Reading a minibinder's interface with SecB

The target was SecB from Glutamicibacter, annotated as a protein-export chaperone. Its sequence, possibly one domain of the protein, was: MTDERQVAARLAAHAEMIDVRMVQASFEHQEFPDPGTIDYELHISPEARMDDSSSALVTSAKFIVDMKQDSDGETIDIAHIEFVFAGMYKMIDKIHVEDEEVKAFANTTGVFALYPYAREYVQDVTSRLGLPSLTLGLYKIPTDGPDQ

The site spanned an N-terminal helix, the strand following it, a later helix and a loop near the C-terminus. Facing it were the second and fourth helices of a 90-residue minibinder, which began as: MEELLAAALEFLFGDGEGENASEKRLLRYVYEDFIQMLQFYGEVDDDDIDEFREQFIEIIKENSASDLKEIIFELFKLFFKFLAKIAEKK

Backbone model:
Amino acid sequence: MTDERQVAARLAAHAEMIDVRMVQASFEHQEFPDPGTIDYELHISPEARMDDSSSALVTSAKFIVDMKQDSDGETIDIAHIEFVFAGMYKMIDKIHVEDEEVKAFANTTGVFALYPYAREYVQDVTSRLGLPSLTLGLYKIPTDGPDQ
Amino acid sequence: MEELLAAALEFLFGDGEGENASEKRLLRYVYEDFIQMLQFYGEVDDDDIDEFREQFIEIIKENSASDLKEIIFELFKLFFKFLAKIAEKK
């Protein structure tokens, strides 16, 4: 059985990352936190495109982090952090690549490749802005299909 | 984790830890996330993980004169190599 992870891994064997860039970043400090635990929600929107000659691949991911605090049944918004990283790849050899393979790569390996940059950025930004320092947890790729 | 990784990072960046804190953090996250992803993709035995760790650290040491960007892209090459190897075992 072929799943999205296996499809993405096959494409990765033919790709070499040559650049990573932050394309856009914004943040809004909303409320000062009360003492106690601060939670976050993370949303990731991956994208990818292959050029017409199948020689270059660009992935990107938009990361949205909302820091929140629940105090006595009330949820207060602490901060909204939003940014985009993009990764540029060259194809090492000439292979035929379908759009579904590019999408599978973007949703899995592409996000994983950008995620360390997201973790570093969020920790740096929250610390610099006087917010409680936030280190994002390890990313878990949703599995598609049975039992996985 | 990796006391070996920490030692390699201190060797590369020396006592200028404040000056290179962001770079050290990025490399540590790259290491952690790549290890997790290798284990996530499938059947990875301890020998494969140990081999990856050794080569990861060796790339850092062998490229000590290189830009951080060059080091990281060599590490991505290593990661994609192992990812493809693991996917083929299935």

Every structure and outcome here came from computer prediction, and none was measured. Each mutant was compared with the parent sequence, the best design up to that point. Mutated residues always belonged to the binder, and the partners they touched to the target.

The first mutant had alanine in place of Val30, which lay against the target's Pro116, and phenylalanine in place of Tyr41, which touched Arg5 and Ala9 and hydrogen-bonded to Thr108 and Thr109. The prediction was an improvement on the parent sequence, and both mutations were kept. Ala30 still reached Pro116, while Phe41 kept its packing without the hydrogen bonds. Those bonds were apparently dispensable, though either mutation could have supplied the gain.

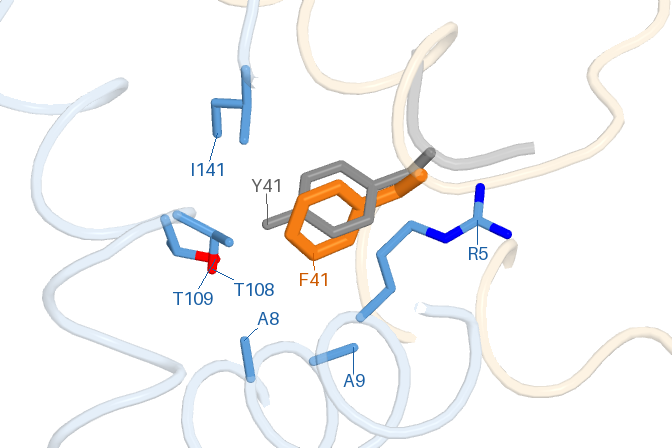
Phenylalanine in place of Tyr41 near the target's Arg5, Ala9, Thr108 and Thr109, with the old side chain gray, the new one orange and target residues blue. In every panel, a dashed line is a polar contact in that particular model; the discussion ignores those that don't recur across predictions.

Next came valine in place of Ile72, which only grazed the target's Tyr117. Against the parent sequence, it likely tied on predicted binding, and isoleucine stayed. Valine grazed the same ring, so the missing methyl group probably contributed little.

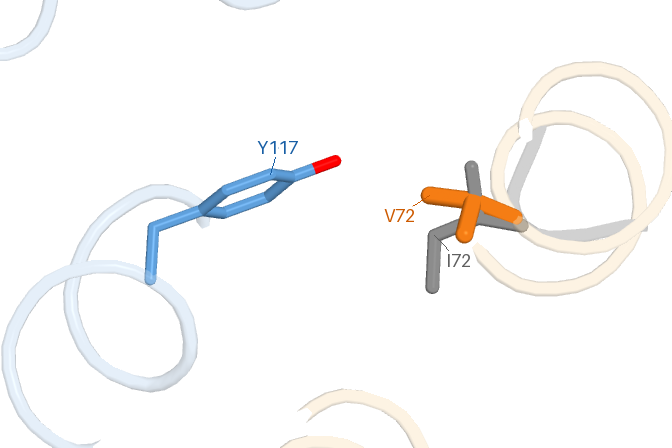
Valine in place of Ile72, beside the target's Tyr117.

Serine in place of Arg25 was paired with glutamine in place of Phe41. The arginine had formed a salt bridge with the target's Glu120 and touched Gln123; the phenylalanine had rested on Arg5 and Ala9. There was reason to expect much weaker binding, and the pair was dropped. Ser25 made no lasting contact, and Gln41 retained only Arg5. Losing a charge pair, nonpolar packing or both could explain this.

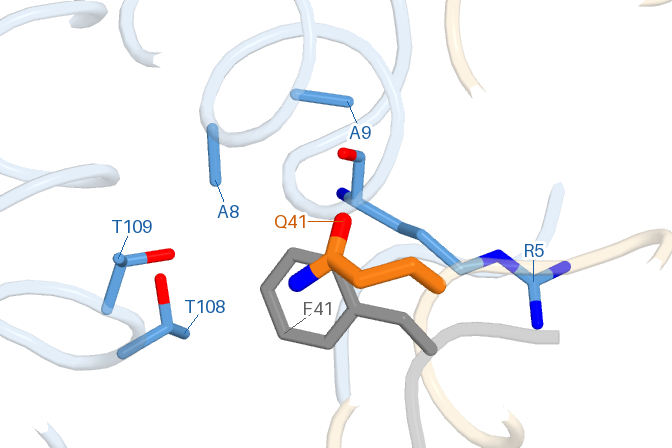
Glutamine in place of Phe41, near the target's Arg5, Ala8 and Ala9.

Asparagine was then tried in place of Gln36, which touched the target's Leu138 and hydrogen-bonded to the backbone of Tyr139. Predicted binding improved, and the mutation was carried forward. Asn36 preserved both interactions, and the binder's Asp33 now touched Tyr115. Perhaps the shorter amide made the same bond with less flexibility to surrender.

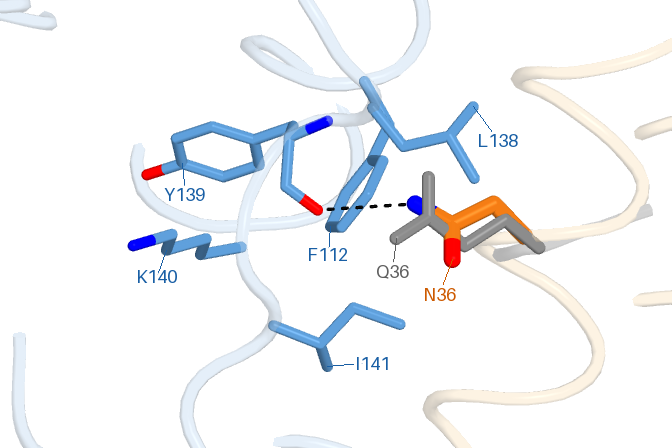
Asparagine in place of Gln36, beside the target's Leu138, Tyr139 and Lys140.

Another mutant had glutamate in place of Gln55, which had no stable partner, and asparagine in place of Phe80, which nestled among the target's Ala12, Ala15, Tyr89, Phe105 and Thr109. With these introduced, binding was predicted to weaken, and neither was kept. Glu55 stayed clear of the target, while Asn80 hydrogen-bonded to the backbone of Ala15. That bond was probably poor compensation for leaving a largely hydrophobic pocket unfilled.

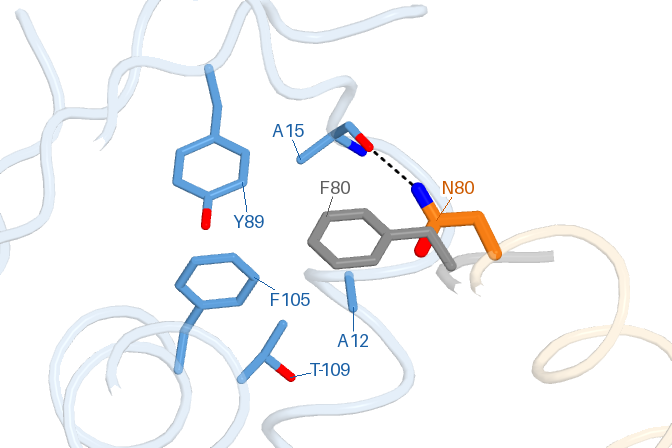
Asparagine in place of Phe80, among the target's Ala12, Ala15, Tyr89, Phe105 and Thr109.

The next combined lysine in place of Arg25, isoleucine in place of Phe73, methionine in place of Phe76 and arginine in place of Lys77. On the target, Arg25 had paired with Glu120 and Asp124, Phe73 had covered Met17, Ile18 and Asp19, Phe76 had touched Met17, Ala113 and Tyr117, and Lys77 had paired with Glu16. The prediction was a large regression, and the set was discarded. Arg77 kept its salt bridge, but Lys25 held only Gln123, Ile73 only Ile18, and Met76 lost Tyr117. The missing charge pairs and aromatic packing were both plausible causes.

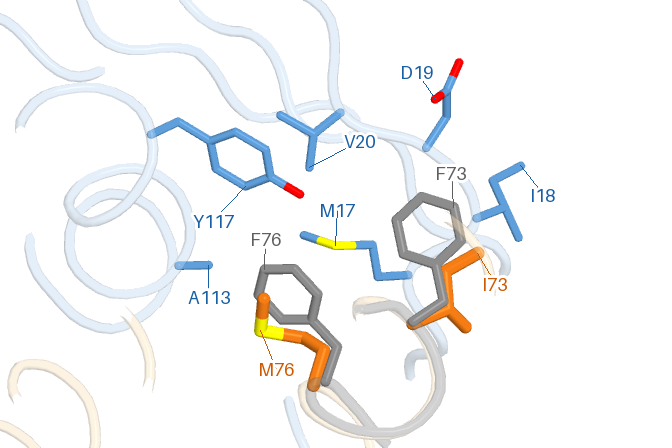
Isoleucine in place of Phe73 and methionine in place of Phe76, near the target's Met17, Ile18, Ala113 and Tyr117.

Isoleucine in place of Phe73 returned, now with serine in place of Arg28, methionine in place of Leu83 and isoleucine in place of Ala84. Arg28 had no regular partner, while Leu83 touched the target's Ala12 and Ala84 its Ala13. Against the parent sequence, this mutant likely won on predicted binding, and all four mutations stayed. Ser28 remained uninvolved, Ile73 again touched only Ile18, and Ile84 kept Ala13. Met83 extended to Ala9 and Thr109 as well, so fuller nonpolar coverage may have helped. Evidently the ring at binder position 73 was not essential.

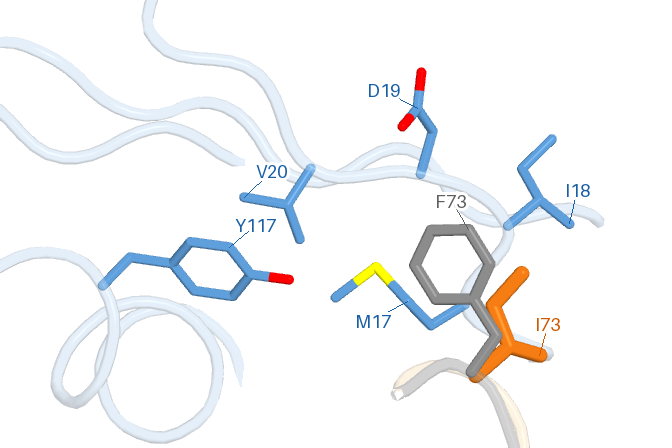
Isoleucine in place of Phe73, beside the target's Met17, Ile18 and Asp19.

Then came phenylalanine in place of Leu26, proline in place of Ala30 and arginine in place of Lys77. Leu26 had lain on the target's Pro116 and Tyr117, Ala30 on Pro116, and Lys77 had paired with Glu16. There was reason to expect far weaker binding, so none was retained. The binder could not be placed reliably, leaving no contacts to interpret. Proline disrupts helical hydrogen bonding, which made it a natural suspect.

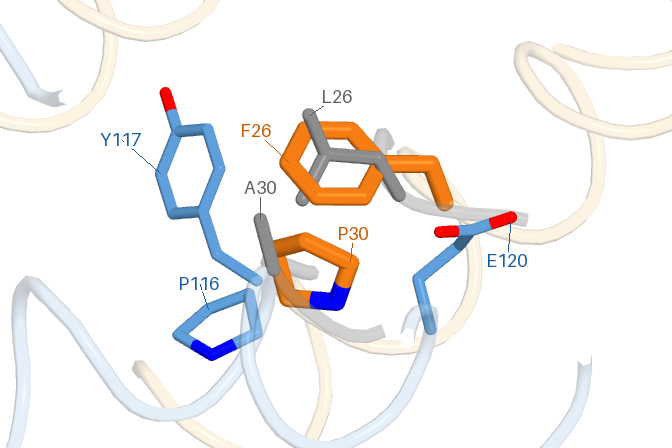
Phenylalanine in place of Leu26 and proline in place of Ala30, with the target's Pro116, Tyr117 and Glu120.

Leucine in place of Glu32 was combined with tryptophan in place of Asp33. Both acids had formed salt bridges with the target's Arg119, and Asp33 also touched Tyr115 and Pro116. Predicted binding deteriorated sharply, and the pair was rejected. No dependable binding arrangement emerged, possibly because the arginine was left facing hydrophobic bulk with no countercharge.

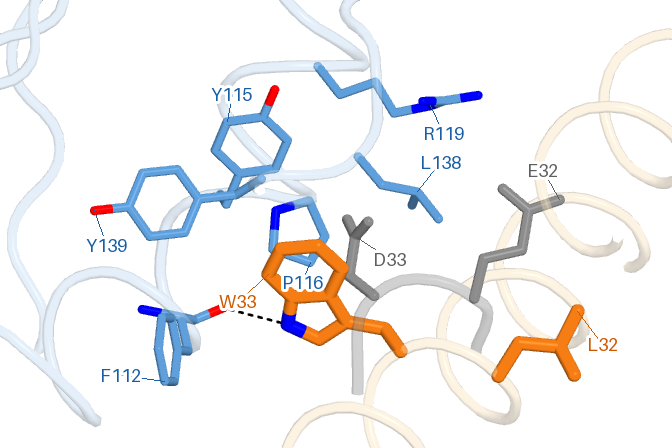
Leucine in place of Glu32 and tryptophan in place of Asp33, near the target's Tyr115, Pro116 and Arg119.

The following mutant carried tyrosine in place of Leu26, aspartate in place of Glu32, methionine in place of Gly42 and phenylalanine in place of Met83. Leu26 had touched the target's Pro116 and Tyr117, Glu32 its Arg119, and Met83 its Ala9, Ala12 and Thr109; Gly42 lay in a loop without a partner. With these introduced, binding was expected to weaken greatly, and the parent sequence stood. The complex was too uncertain to show why, although the added rings might have crowded it.

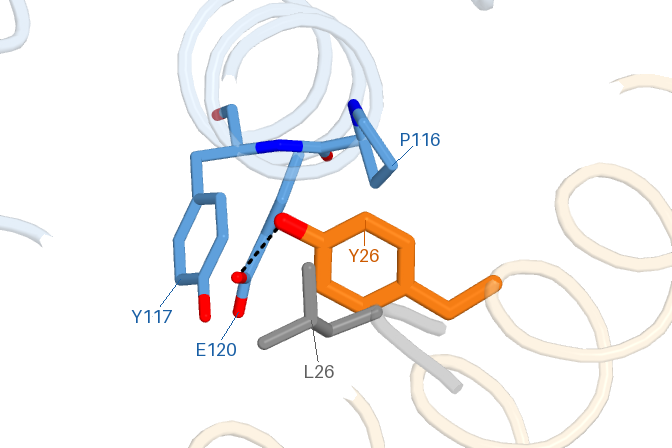
Tyrosine in place of Leu26, with the target's Pro116, Tyr117 and Glu120.

Lysine in place of Arg25 and serine in place of Leu26 were joined by glutamate in place of Asn36 and glutamine in place of Phe79. The old residues had engaged, respectively, the target's Glu120, Gln123 and Asp124; Pro116 and Tyr117; Leu138 and Tyr139; and Phe112. The prediction was a steep regression, and nothing was kept. Again the binder's position was unresolved. Making hydrophobic contact residues polar may have cost packing, but no single mutation could be blamed.

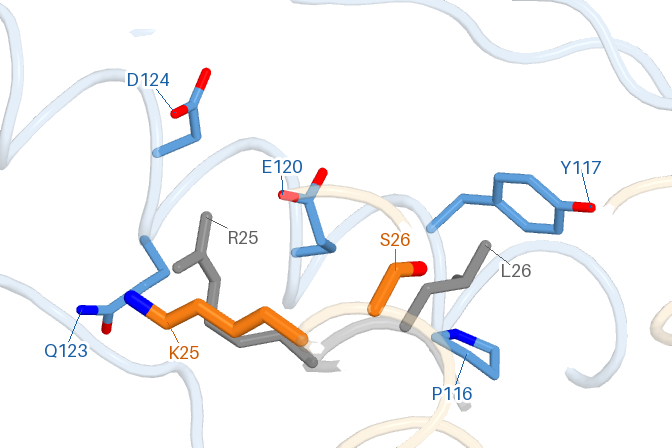
Lysine in place of Arg25 and serine in place of Leu26, overlaid on the parent sequence's pose near the target's Pro116, Tyr117, Glu120 and Asp124.

Glutamine in place of Ser22, which hydrogen-bonded to the target's Glu120, came with tyrosine in place of Leu26, the partner of Pro116 and Tyr117. Against the parent sequence, the pair likely lost heavily on predicted binding and was set aside. Gln22 merely brushed Gln123, Tyr26 moved to Glu120 and Gln123, and the binder's Arg25 lost its salt bridges. The larger side chains seemed to have displaced this end of the helix.

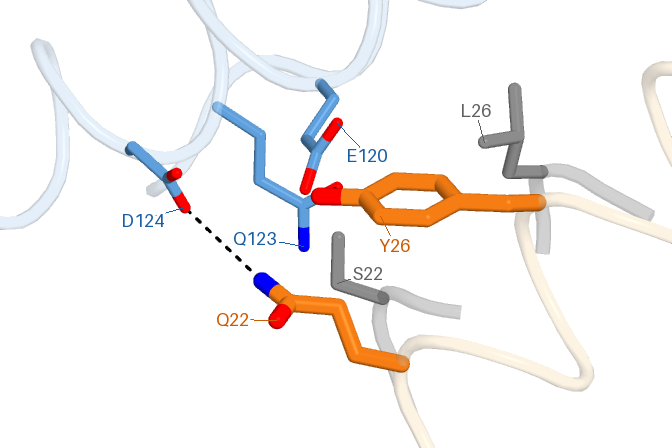
Glutamine in place of Ser22 and tyrosine in place of Leu26, with the old binder overlaid on the new pose near the target's Glu120, Gln123 and Asp124.

Next were isoleucine in place of Leu5, tyrosine in place of Phe40 and leucine in place of Phe79. Leu5 had no lasting target contact, Phe40 sat among the target's Arg5, Thr108, Phe112 and Ile141, and Phe79 touched Phe112. There was reason to expect stronger binding, and this became the parent sequence. Neither Ile5 nor Leu79 held the target steadily. Tyr40 kept the old ring's partners, added Thr143 and made a backbone hydrogen bond to Arg5. Its extra reach was a plausible, though unisolated, source of the gain.

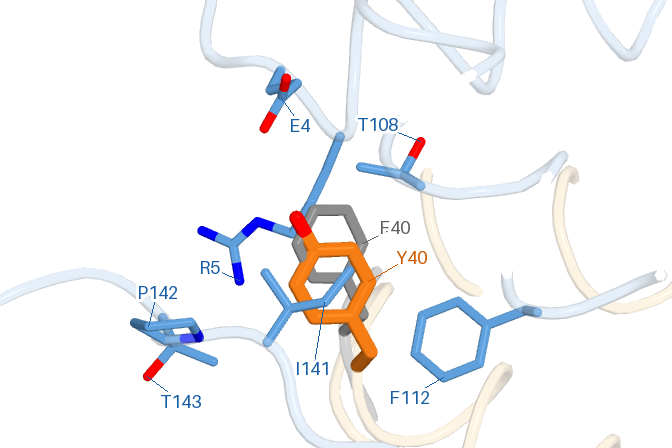
Tyrosine in place of Phe40, among the target's Arg5, Thr108, Phe112, Ile141 and Thr143.

Another mutant had tryptophan in place of Leu26, glutamate in place of Tyr29, methionine in place of Phe80 and arginine in place of Ala87. Leu26 had touched the target's Pro116 and Tyr117, while Tyr29 spanned Pro116, Arg119, Glu120 and Thr135 and hydrogen-bonded to Gln123. Phe80 filled its pocket, and Ala87 skimmed Ala9. Predicted binding deteriorated, and the set was dropped. Trp26 hydrogen-bonded to the backbone of Pro116, Met80 still occupied the pocket, and Arg87 lay against Ala9. However, Glu29 touched only Arg119, and the binder's Arg25 and Glu32 lost their salt bridges, which probably outweighed the additions.

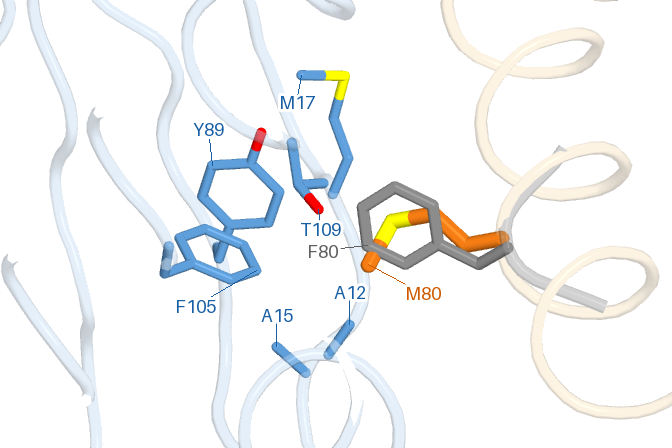
Methionine in place of Phe80, among the target's Ala12, Ala15, Tyr89, Phe105 and Thr109.

Asparagine in place of Phe80 was then tested alone, removing the ring that met the target's Ala12, Tyr89, Phe105 and Thr109. With it introduced, binding was predicted to weaken severely, so phenylalanine stayed. Asn80 scarcely reached Ala12 and Ala15, and the binder's Phe76 and Met83 lost Tyr117 and Thr109, respectively. The ring apparently both filled the pocket and helped seat its helix.

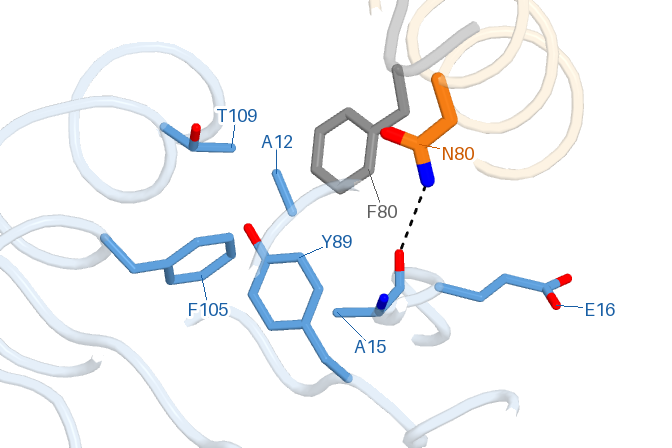
Asparagine in place of Phe80, near the target's Ala12, Ala15, Tyr89 and Phe105.

The same mutation of that pocket residue was next combined with proline in place of Gly18 and glycine in place of Glu19, both loop positions without stable partners. The prediction was a major regression, and none was adopted. The loop remained uninvolved, and Asn80 hydrogen-bonded to the backbone of the target's Ala15. The missing ring was probably explanation enough.

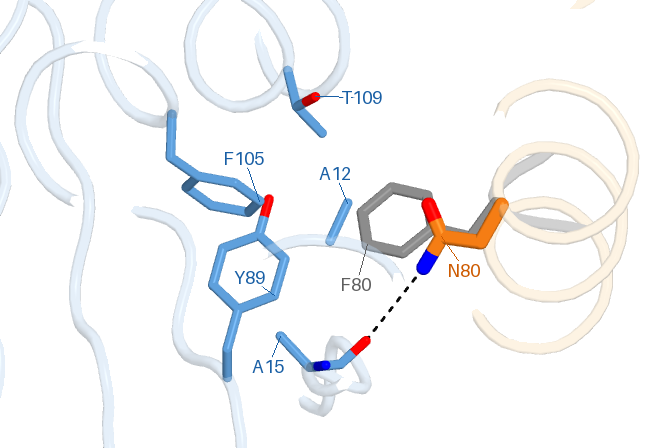
Asparagine in place of Phe80, with the target's Ala12, Ala15, Phe105 and Thr109.

Serines in place of Glu32 and Asp33 came with leucine in place of Tyr40 and methionine in place of Phe76. The acids had paired with the target's Arg119, Tyr40 had reached from Arg5 to Thr143, and Phe76 had covered Met17, Val20, Ala113 and Tyr117. Against the parent sequence, this mutant likely lost by a wide margin on predicted binding and was discarded. Ser33 hydrogen-bonded to the backbone of Phe112, but the Arg119 salt bridges vanished. Leu40 held only Phe112, and Met76 lost Val20 and Tyr117. Lost charge pairing and thinner packing may both have contributed.

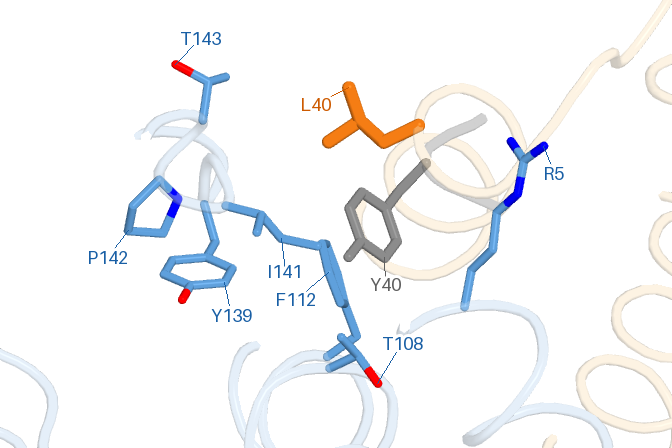
Leucine in place of Tyr40, near the target's Arg5, Phe112, Ile141 and Thr143.

Tyrosine in place of Arg25 was tried with isoleucine in place of Phe34 and phenylalanine in place of Tyr40. Arg25 had engaged the target's Glu120 and Gln123, Phe34 had brushed Pro116, and Tyr40's partners had included Phe112 and Thr143. There was reason to expect much weaker binding, and the parent sequence remained. Tyr25 touched Thr135 instead, Ile34 had no lasting partner, and Phe40 lacked Phe112 and Thr143. The binder's Ser22 and Leu26 also lost their earlier partners, suggesting that the helix had shifted without its arginine.

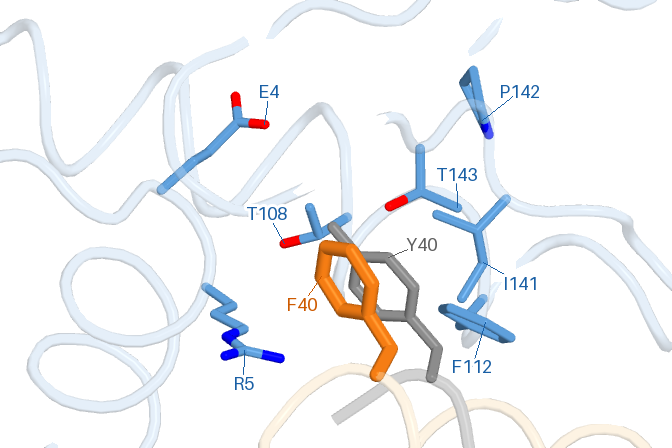
Phenylalanine in place of Tyr40, among the target's Arg5, Thr108, Phe112, Ile141 and Thr143.

The best design overall was therefore the mutant that introduced Ile5, Tyr40 and Leu79, having inherited Ser28, Ala30, Asn36, Phe41, Ile73, Met83 and Ile84. It was predicted to bind far better than the starting design, with a confidently modelled interface. Its sequence was: MEELIAAALEFLFGDGEGENASEKRLLSYAYEDFINMLQYFGEVDDDDIDEFREQFIEIIKENSASDLKEIIIELFKLLFKFMIKIAEKK

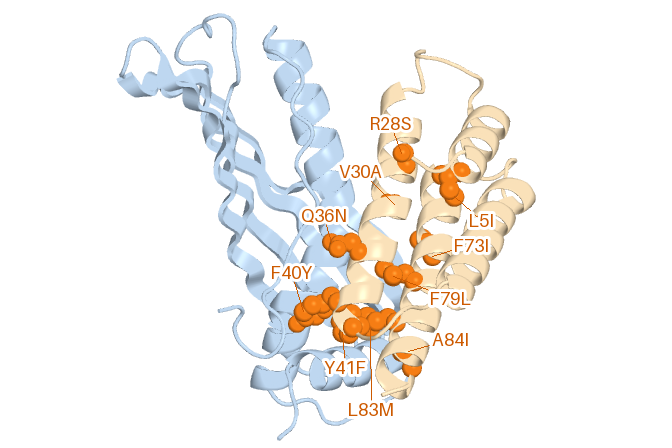
The final complex, with the target pale blue, the binder pale orange and side chains that differed from the start as orange spheres.

The predictions favored a hydrophobic interface bordered by matched charges. The clearest evidence, from single mutations, was for the binder's Phe80 in the pocket formed by the target's Ala12, Tyr89, Phe105 and Thr109, and for the short amide Asn36 beside the target's Tyr139 backbone.

Combined mutations gave less certain support to the rest. On the binder, they favored aromatic rings at positions 29, 40, 41 and 76, leucine at 26 against the target's Pro116 and Tyr117, and nonpolar side chains at 83 and 84 over the target's N-terminal alanines. They also favored the binder's Arg25 facing the target's Glu120, and acids at 32 and 33 facing its Arg119. Binder positions 72, 73 and 79 tolerated smaller hydrophobic residues.

The predictions argued most firmly against a small polar residue at binder position 80. More tentatively, they argued against replacing Arg25 even with lysine, neutralizing the acids, exchanging Leu26 for a ring or serine, and putting proline inside the binder's second helix.